# Reshaping a nanobody against a Tox-REase-7 domain

Our target is a Tox-REase-7 domain-containing protein from Microlunatus flavus, possibly just one domain of it: MSERAFTYQSHAEGARSSVERGRSEAPALEYTRENGKAGRVRFDGVDEGTMIDRKLSIYSSKKTENQIRRQSRAAEQNGMDVRWEVPTRKEADRATRLFARVGASNMTVIVVPE

Our starting binder is a 124-residue nanobody: QVQLQESGGGLVQAGGSLRLSCAASGRTSSIATAGWFRQAPGKEREFVAAVLLSRGSTYYADSVKGRFTISRDNAKNTVFLQMNSLKPEDTAVYYCAGDKAPIFDTDPEYYDYWGKGTQVTVSS

Co-folded model of the target and the binder:
Amino acid sequence: MSERAFTYQSHAEGARSSVERGRSEAPALEYTRENGKAGRVRFDGVDEGTMIDRKLSIYSSKKTENQIRRQSRAAEQNGMDVRWEVPTRKEADRATRLFARVGASNMTVIVVPE
Amino acid sequence: QVQLQESGGGLVQAGGSLRLSCAASGRTSSIATAGWFRQAPGKEREFVAAVLLSRGSTYYADSVKGRFTISRDNAKNTVFLQMNSLKPEDTAVYYCAGDKAPIFDTDPEYYDYWGKGTQVTVSS
Repeated sequence: MSERAFTYQSHAEGARSSVERGRSEAPALEYTRENGKAGRVRFDGVDEGTMIDRKLSIYSSKKTENQIRRQSRAAEQNGMDVRWEVPTRKEADRATRLFARVGASNMTVIVVPE
Repeated sequence: QVQLQESGGGLVQAGGSLRLSCAASGRTSSIATAGWFRQAPGKEREFVAAVLLSRGSTYYADSVKGRFTISRDNAKNTVFLQMNSLKPEDTAVYYCAGDKAPIFDTDPEYYDYWGKGTQVTVSS
């Protein structure tokens, strides 16, 4: 992960990163996958019932769609929503289209400039 | 064509409450996000709060979080801003705004529809 991406992610509400602790302190949700097995999804932050993920760039790819599916499922099972924070309106438009394509009705996006 | 009309502004003492309404008419189905902005004399228009009309998700500026509540009544094509614990710093013209996209954006340039504004004055 680039220094630029790490810095942007570290400013998310409720973000936790610390070398001093010797392990990741990032917020996470435990959930049940479609195959019935346990799963875990990590986020950049948390704000009052909303899990936060910060992304400098949004790519229209299967990998991104699978991330959306995992986040949406994990949040739903935990009674939470997901908010993506992106630096520009162009990236927000792309996120909105991907959320619609996947059917992730519990995911939203906000523009947060760098 | 969409028309937005604010109401409910006025004069209130610090610590008091006001409820603003924004009625939408015309092609209201084109609005995905409704929000409130405000502008004090000599300042730029600033974001206050927004709501996604389809699912009801909300987002607030830090300066009003915990004091203001945005809500909607889709059957009446109306959005509300409940303003509690008002401070003199909240004095401004409040504008209702609509965005065609389901995005929270604090930049007023991305909102397609605007009301004429309603004055809120908070006296000490």

The site combines a target helix carrying Arg89, Ala92, Asp93 and Thr96 with a strand running from Met107 to Val111. Around them lie strand residues Asp47 and Arg83 and loop residues Ala104 to Asn106 and Val112. The binder's CDR3 meets the helix and strand, while its CDR2 reaches Arg83, Thr108, Ile110 and the loop preceding the strand. Numbering is sequential along each chain, with no antibody scheme.

Every structure and binding outcome you'll meet is computed, and none is measured. Each mutant makes one change to the best design so far, which I'll call the incumbent.

## 1. p.Ile103Glu

We begin with p.Ile103Glu on the binder, and predicted affinity falls sharply relative to the incumbent. In CDR3, Ile103 nestles against the target's Arg89, Ala92, Asp93 and Val109, between helix and strand. The glutamate mutant cannot be placed reliably. I infer that this largely nonpolar niche resists a charge, especially a negative one beside Asp93.

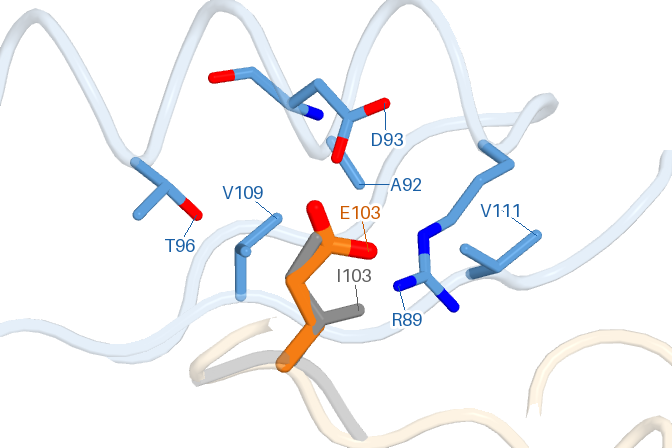
Here p.Ile103Glu is laid onto the earlier pose near target Arg89, Ala92, Asp93 and Val109, with the old side chain gray, the new one orange and target residues blue. These views use one predicted model apiece and draw its polar contacts as dashes; a bond that most other predictions lack is treated as absent in the text.

## 2. p.Tyr59Leu

With p.Tyr59Leu, the modelled interaction with the target suffers. The binder's Tyr59, in CDR2, rests against the target's Arg83 and Ile110. Leucine keeps Ile110 but loses Arg83. An aromatic ring offers a broad face to both an arginine and an aliphatic neighbor, and leucine is probably a poor substitute for that shape.

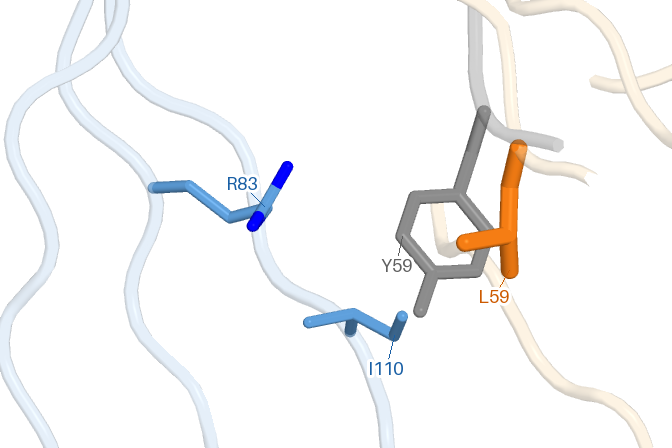
The p.Tyr59Leu change appears with target Arg83 and Ile110.

## 3. p.Asp99Gln

Here p.Asp99Gln keeps predicted binding about steady. The binder's Asp99, in CDR3, forms a salt bridge with the target's Arg89, and glutamine replaces it with a hydrogen bond. So a negative charge seems dispensable at this position. We keep the aspartate for now.

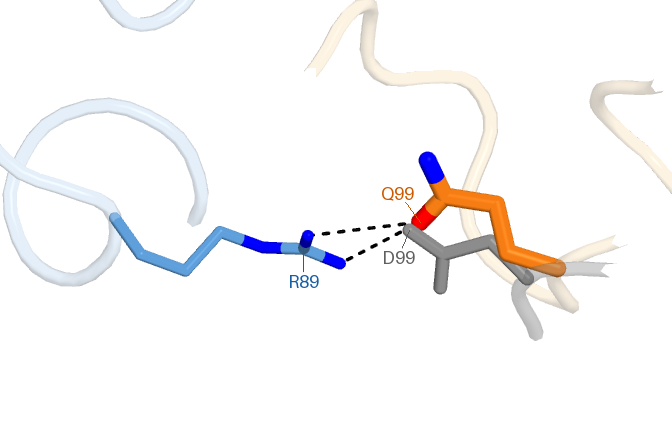
This close-up shows p.Asp99Gln beside target Arg89.

## 4. p.Ile103Val

Now p.Ile103Val against the target: a probable wash in the prediction. Valine still meets the target's Arg89 and Ala92 but lets go of Asp93 and Val109. Elsewhere, the binder's Phe104 gains contact with target Thr108, and its Arg55 loses a salt bridge to target Asp81. A smaller branched hydrocarbon apparently fills the niche well enough, but with no gain, isoleucine stays.

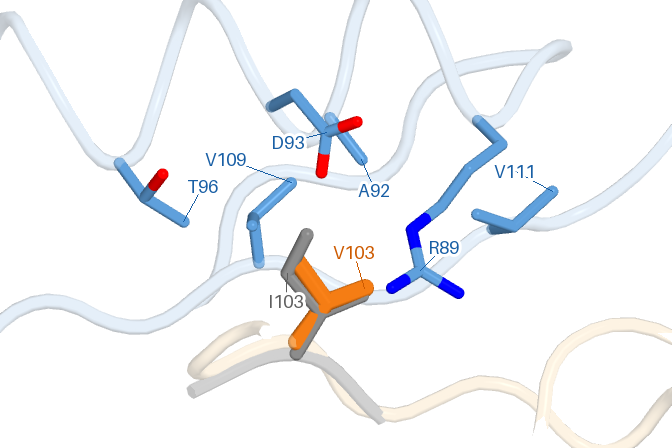
The p.Ile103Val change is drawn among target Arg89, Ala92, Asp93 and Val109.

## 5. p.Leu52Pro

I'd call p.Leu52Pro a heavy loser for predicted binding. The binder's Leu52, in CDR2, leans on the target's Thr108, and with proline no dependable complex emerges. Proline shortens the side chain's reach and constrains the backbone, so it may disturb both that contact and the shape of CDR2.

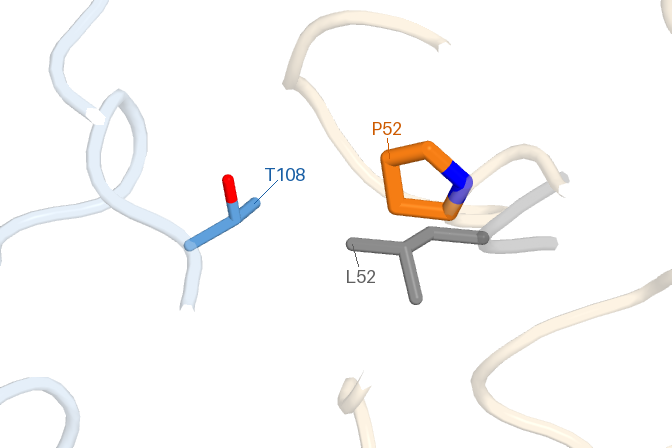
We see p.Leu52Pro with target Thr108.

## 6. p.Pro102Ser

Next we assess p.Pro102Ser, whose computed binding is on par with the incumbent's. The binder's Pro102, in CDR3, sits against Thr96 on the target helix, which serine only grazes. That suggests the proline's contact contributes little and a small polar residue can stand in. The incumbent is unchanged.

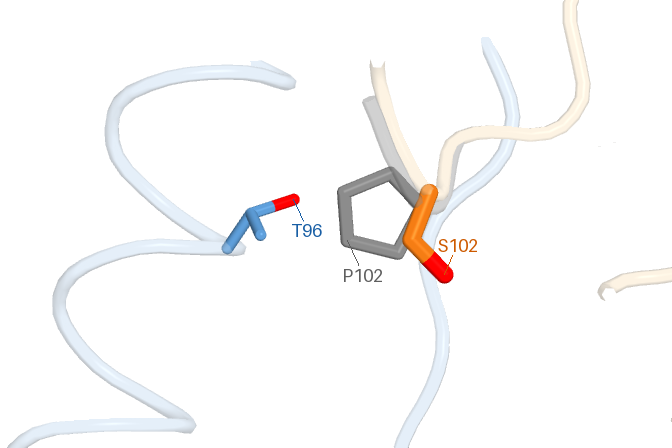
This view shows p.Pro102Ser next to target Thr96.

## 7. p.Pro102Lys

Put p.Pro102Lys on the binder, and predicted affinity decreases. Lysine gives up proline's snug contact with the target's Thr96 and merely brushes Thr96 and Val109. Serine loosened that contact without a penalty, so I suspect the cost lies in lysine's length or charge.

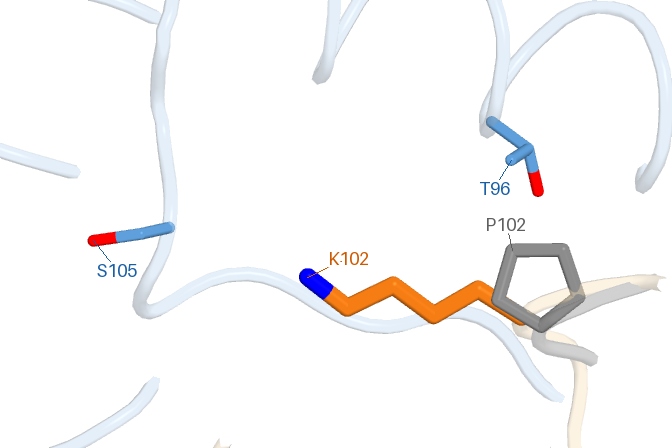
The p.Pro102Lys change is shown with target Thr96 and Ser105.

## 8. p.Leu52His

With p.Leu52His, the predicted interaction suffers badly. Where leucine lay against the target's Thr108, we now have a flat, polar ring, and the binder's placement becomes uncertain. Taken with proline, this suggests that the position depends on leucine's particular nonpolar shape, whether for the contact or for supporting the loop.

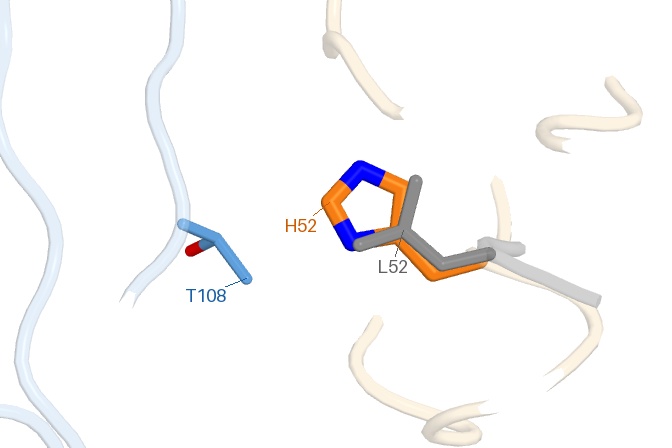
Here is p.Leu52His alongside target Thr108.

## 9. p.Phe104Leu

Here p.Phe104Leu lowers predicted binding steeply. The binder's Phe104, in CDR3, makes backbone hydrogen bonds with the target's Val109 and Val111 while its ring lies on Ile110. The leucine mutant has no trustworthy pose. Leucine offers the same backbone groups, so I infer that the ring helps hold this stretch against the target strand.

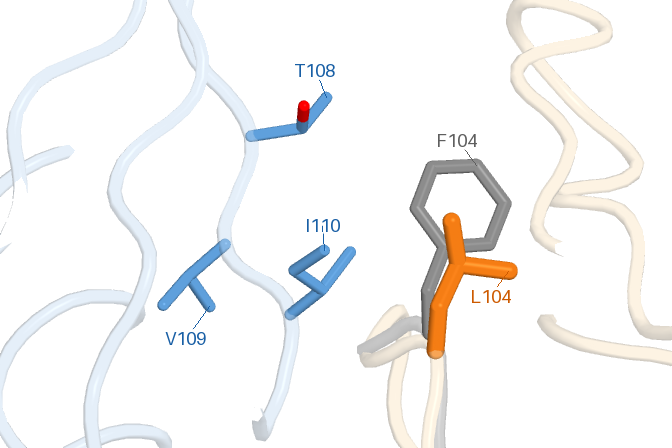
This close-up places p.Phe104Leu by target Thr108, Val109 and Ile110.

## 10. p.Tyr59Asp

Now p.Tyr59Asp: a probable large impairment in modelled binding. The tyrosine's contacts with the target's Arg83 and Ile110 give way to an unresolved pose. You might expect aspartate to pair with Arg83, but it is short and offers Ile110 little nonpolar surface. The ring's coverage seems more valuable than an opposite charge.

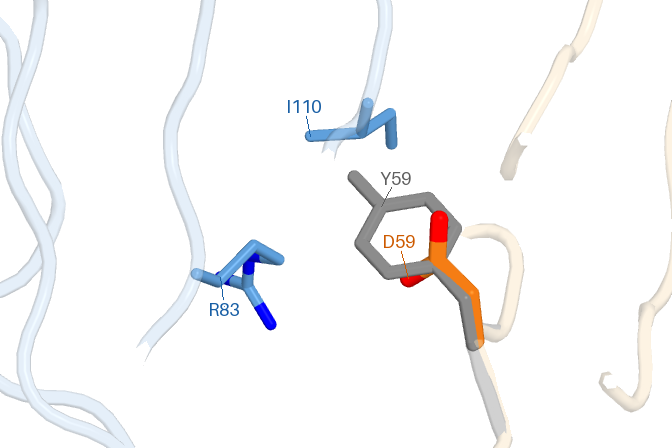
The p.Tyr59Asp change is overlaid on the earlier pose, with target Arg83 and Ile110.

## 11. p.Phe104Ser

I'd call p.Phe104Ser a big loser for expected binding. Serine removes the ring that covers the target's Ile110, and we can no longer place the binder with confidence. As with leucine, the ability to form backbone bonds to target Val109 and Val111 appears insufficient without the aromatic side chain.

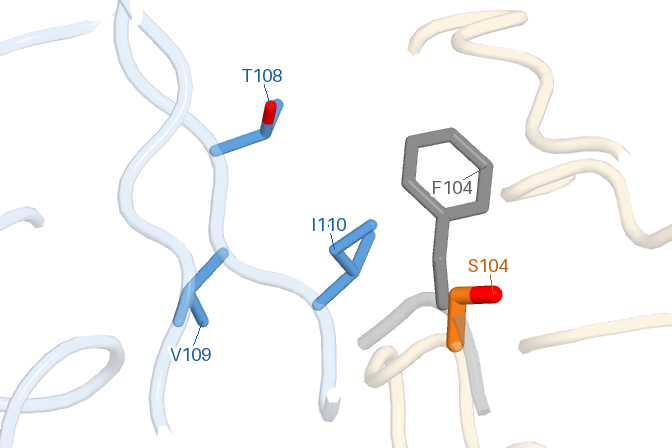
We see p.Phe104Ser with target Thr108, Val109 and Ile110.

## 12. p.Asp105Tyr

For p.Asp105Tyr, computed binding is weaker than the incumbent's. The binder's Asp105, in CDR3, forms a salt bridge with the target's Arg89 and rests on Val111. Tyrosine yields no settled arrangement. Added bulk or lost charge could be responsible, and this mutant cannot separate them.

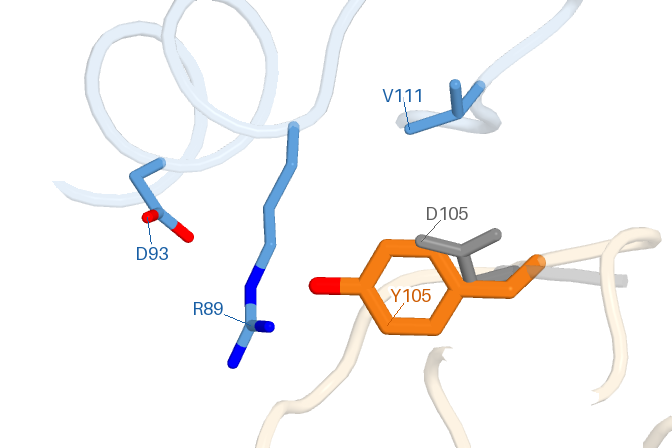
This view shows p.Asp105Tyr near target Arg89, Asp93 and Val111.

## 13. p.Thr106Arg

With p.Thr106Arg on the binder, predicted affinity increases. Thr106, in CDR3, has no consistent contact with the target, whereas arginine lightly touches the target's Val111, Val112 and Pro113. Its longer side chain may extend the interface along the end of the strand, though such faint contacts make that tentative. This mutant becomes the incumbent.

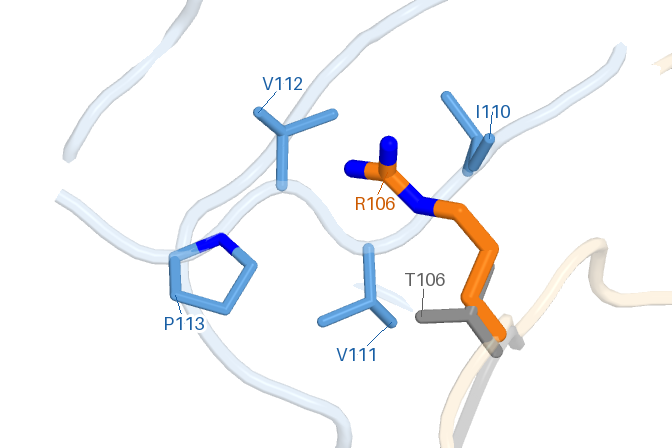
The p.Thr106Arg change is drawn with target Ile110, Val111, Val112 and Pro113.

## 14. p.Ser57Asp

Under p.Ser57Asp, the modelled interaction suffers. The binder's Ser57, in CDR2, just skims the target's Asp81 and Thr108. Aspartate sits more firmly on Thr108 but brings its negative charge close to Asp81. Repulsion plausibly outweighs the closer fit, and we retain serine.

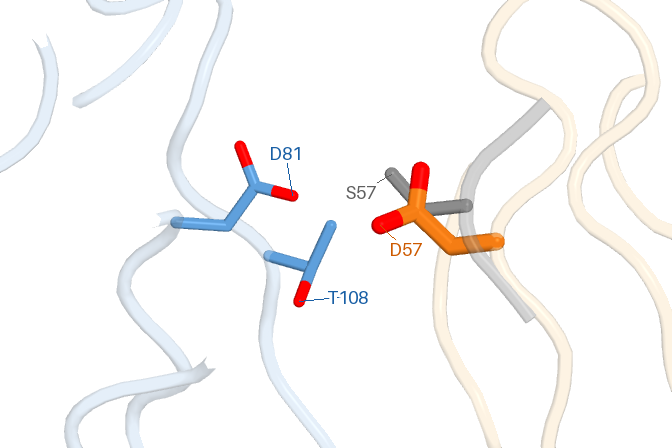
Here p.Ser57Asp appears beside target Asp81 and Thr108.

## 15. p.Tyr110Glu

Here p.Tyr110Glu lowers predicted binding greatly. The binder's Tyr110, in CDR3, lies against the target's Arg89. Glutamate maintains that contact and adds a salt bridge, so the contacts alone don't explain the drop. Perhaps the ring supports the conformation of CDR3 in a way that a charge pair cannot.

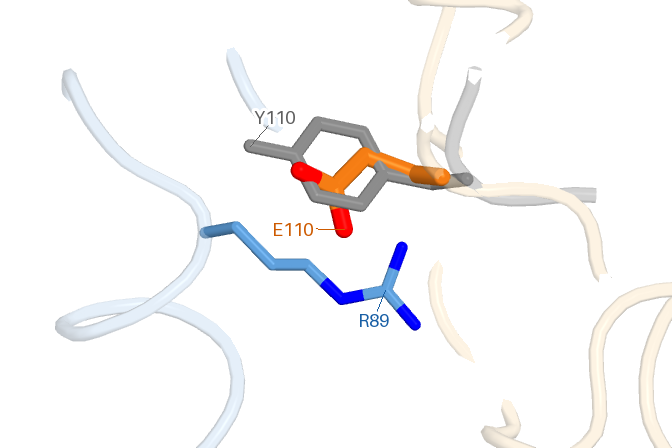
This close-up shows p.Tyr110Glu with target Arg89.

## 16. p.Glu109Arg

Now p.Glu109Arg: a probable improvement in predicted binding. Neither glutamate nor arginine at this CDR3 position makes lasting contact with the target, so the interface offers no direct explanation. The charge reversal might act through loop shape or longer-range electrostatics. We carry it forward together with p.Thr106Arg.

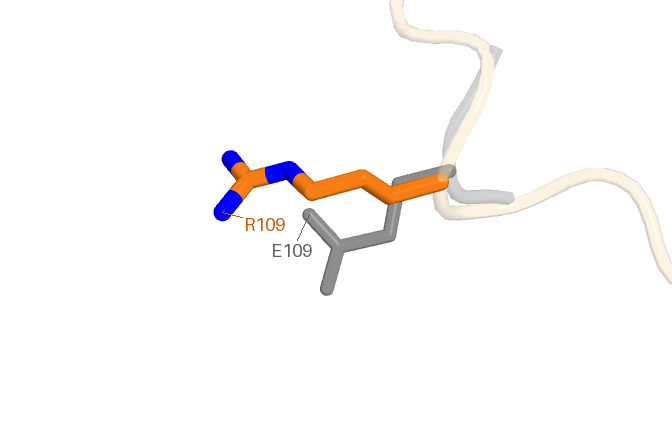
The p.Glu109Arg change is shown with no target residue close enough to draw.

## 17. p.Asp99Leu

I'd call p.Asp99Leu a winner for predicted binding. Aspartate's salt bridge with the target's Arg89 disappears, and leucine hardly touches that residue. The binder's Asp105 also loses its bridge to Arg89, and its Ile103 withdraws from target Asp93 and Thr96.

In exchange, binder Arg55 gains a hydrogen bond to the backbone of target Ala104, binder Phe104 settles on target Thr108, and binder Arg106 on target Ile110. Glutamine already suggested that this charge is expendable, and my reading is that leucine lets the binder sit better along the strand. This is our new incumbent.

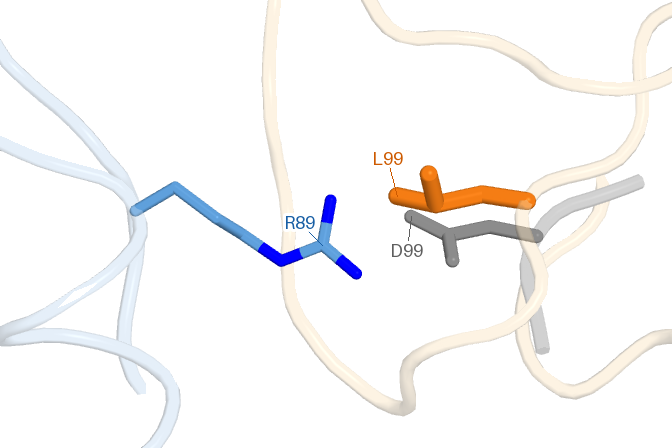
We see p.Asp99Leu next to target Arg89.

## 18. p.Ile103Ser

For p.Ile103Ser, computed binding is far weaker than the incumbent's. Isoleucine contacts the target's Arg89, Ala92 and Val109; serine keeps Val109 and hydrogen bonds to Arg89, but abandons Ala92. The binder's Asp105 regains its bridge to Arg89. Its Arg55 pairs with target Asp81 and meets Asn106, while losing the bond to Ala104.

These new contacts don't compensate. With valine tolerated and both glutamate and serine costly, I infer that the niche needs nonpolar filling.

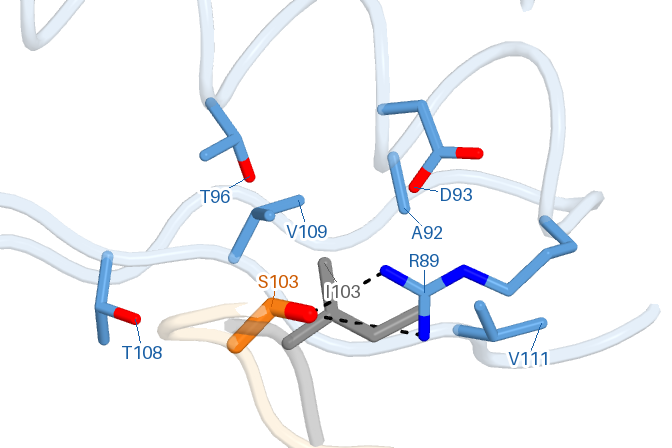
The p.Ile103Ser change is drawn among target Arg89, Ala92, Asp93 and Val109.

## 19. p.Tyr59Met

With p.Tyr59Met on the binder, predicted affinity decreases sharply. Methionine touches the target's Arg83 and Ile110, just as tyrosine does, although the binder's Arg55 loses its hydrogen bond to the backbone of target Ala104. The contacts explain little of so large a drop. Since leucine and aspartate also fall short, the rigid aromatic ring probably matters more than simply reaching these neighbors.

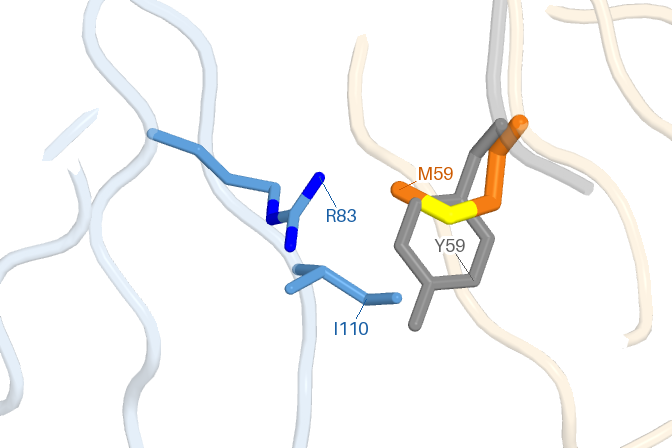
This view shows p.Tyr59Met with target Arg83 and Ile110.

## The resulting design

The best design overall carries p.Thr106Arg, p.Glu109Arg and p.Asp99Leu, all in CDR3. Its predicted binding is far better than the starting nanobody's, and its interface is modelled with confidence.

Here is its sequence: QVQLQESGGGLVQAGGSLRLSCAASGRTSSIATAGWFRQAPGKEREFVAAVLLSRGSTYYADSVKGRFTISRDNAKNTVFLQMNSLKPEDTAVYYCAGLKAPIFDRDPRYYDYWGKGTQVTVSS

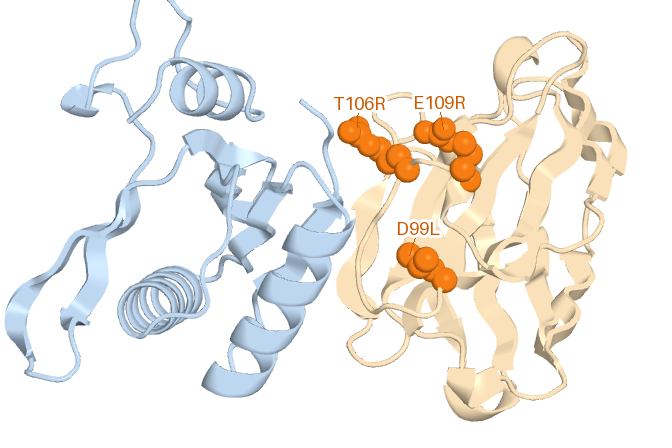
The whole final complex is shown with the target pale blue, the binder pale orange and the side chains that differ from the start as orange spheres.

## What this target wants

The predictions favor a CDR3 that pairs its backbone with the target's Val109 and Val111, with phenylalanine at binder position 104 covering target Thr108 and Ile110. Next door, position 103 calls for a branched nonpolar residue, isoleucine or valine, between helix and strand. In CDR2, they favor tyrosine at 59 across target Arg83 and Ile110.

Around that core, binder Arg55 bonds to the backbone of target Ala104 and Ser105, and framework Lys65 pairs with target Asp47, though neither is varied here. Binder position 102 accepts proline or serine, and Asp105 rests on target Val111. Leucine is favored at binder position 99 and arginine at 106 and 109, the last for reasons the contacts don't reveal. The binder's Leu52 and Tyr110 are worth keeping too, although neither is among the final design's main contacts.

The predictions argue against polar residues at binder position 103, lysine at 102, tyrosine at 105, an acid near target Asp81, and giving up the rings at binder positions 59, 104 and 110. They also discourage chasing salt bridges to the target's Arg89: the best design does without them, and appears to rely on nonpolar fit and backbone pairing along the strand.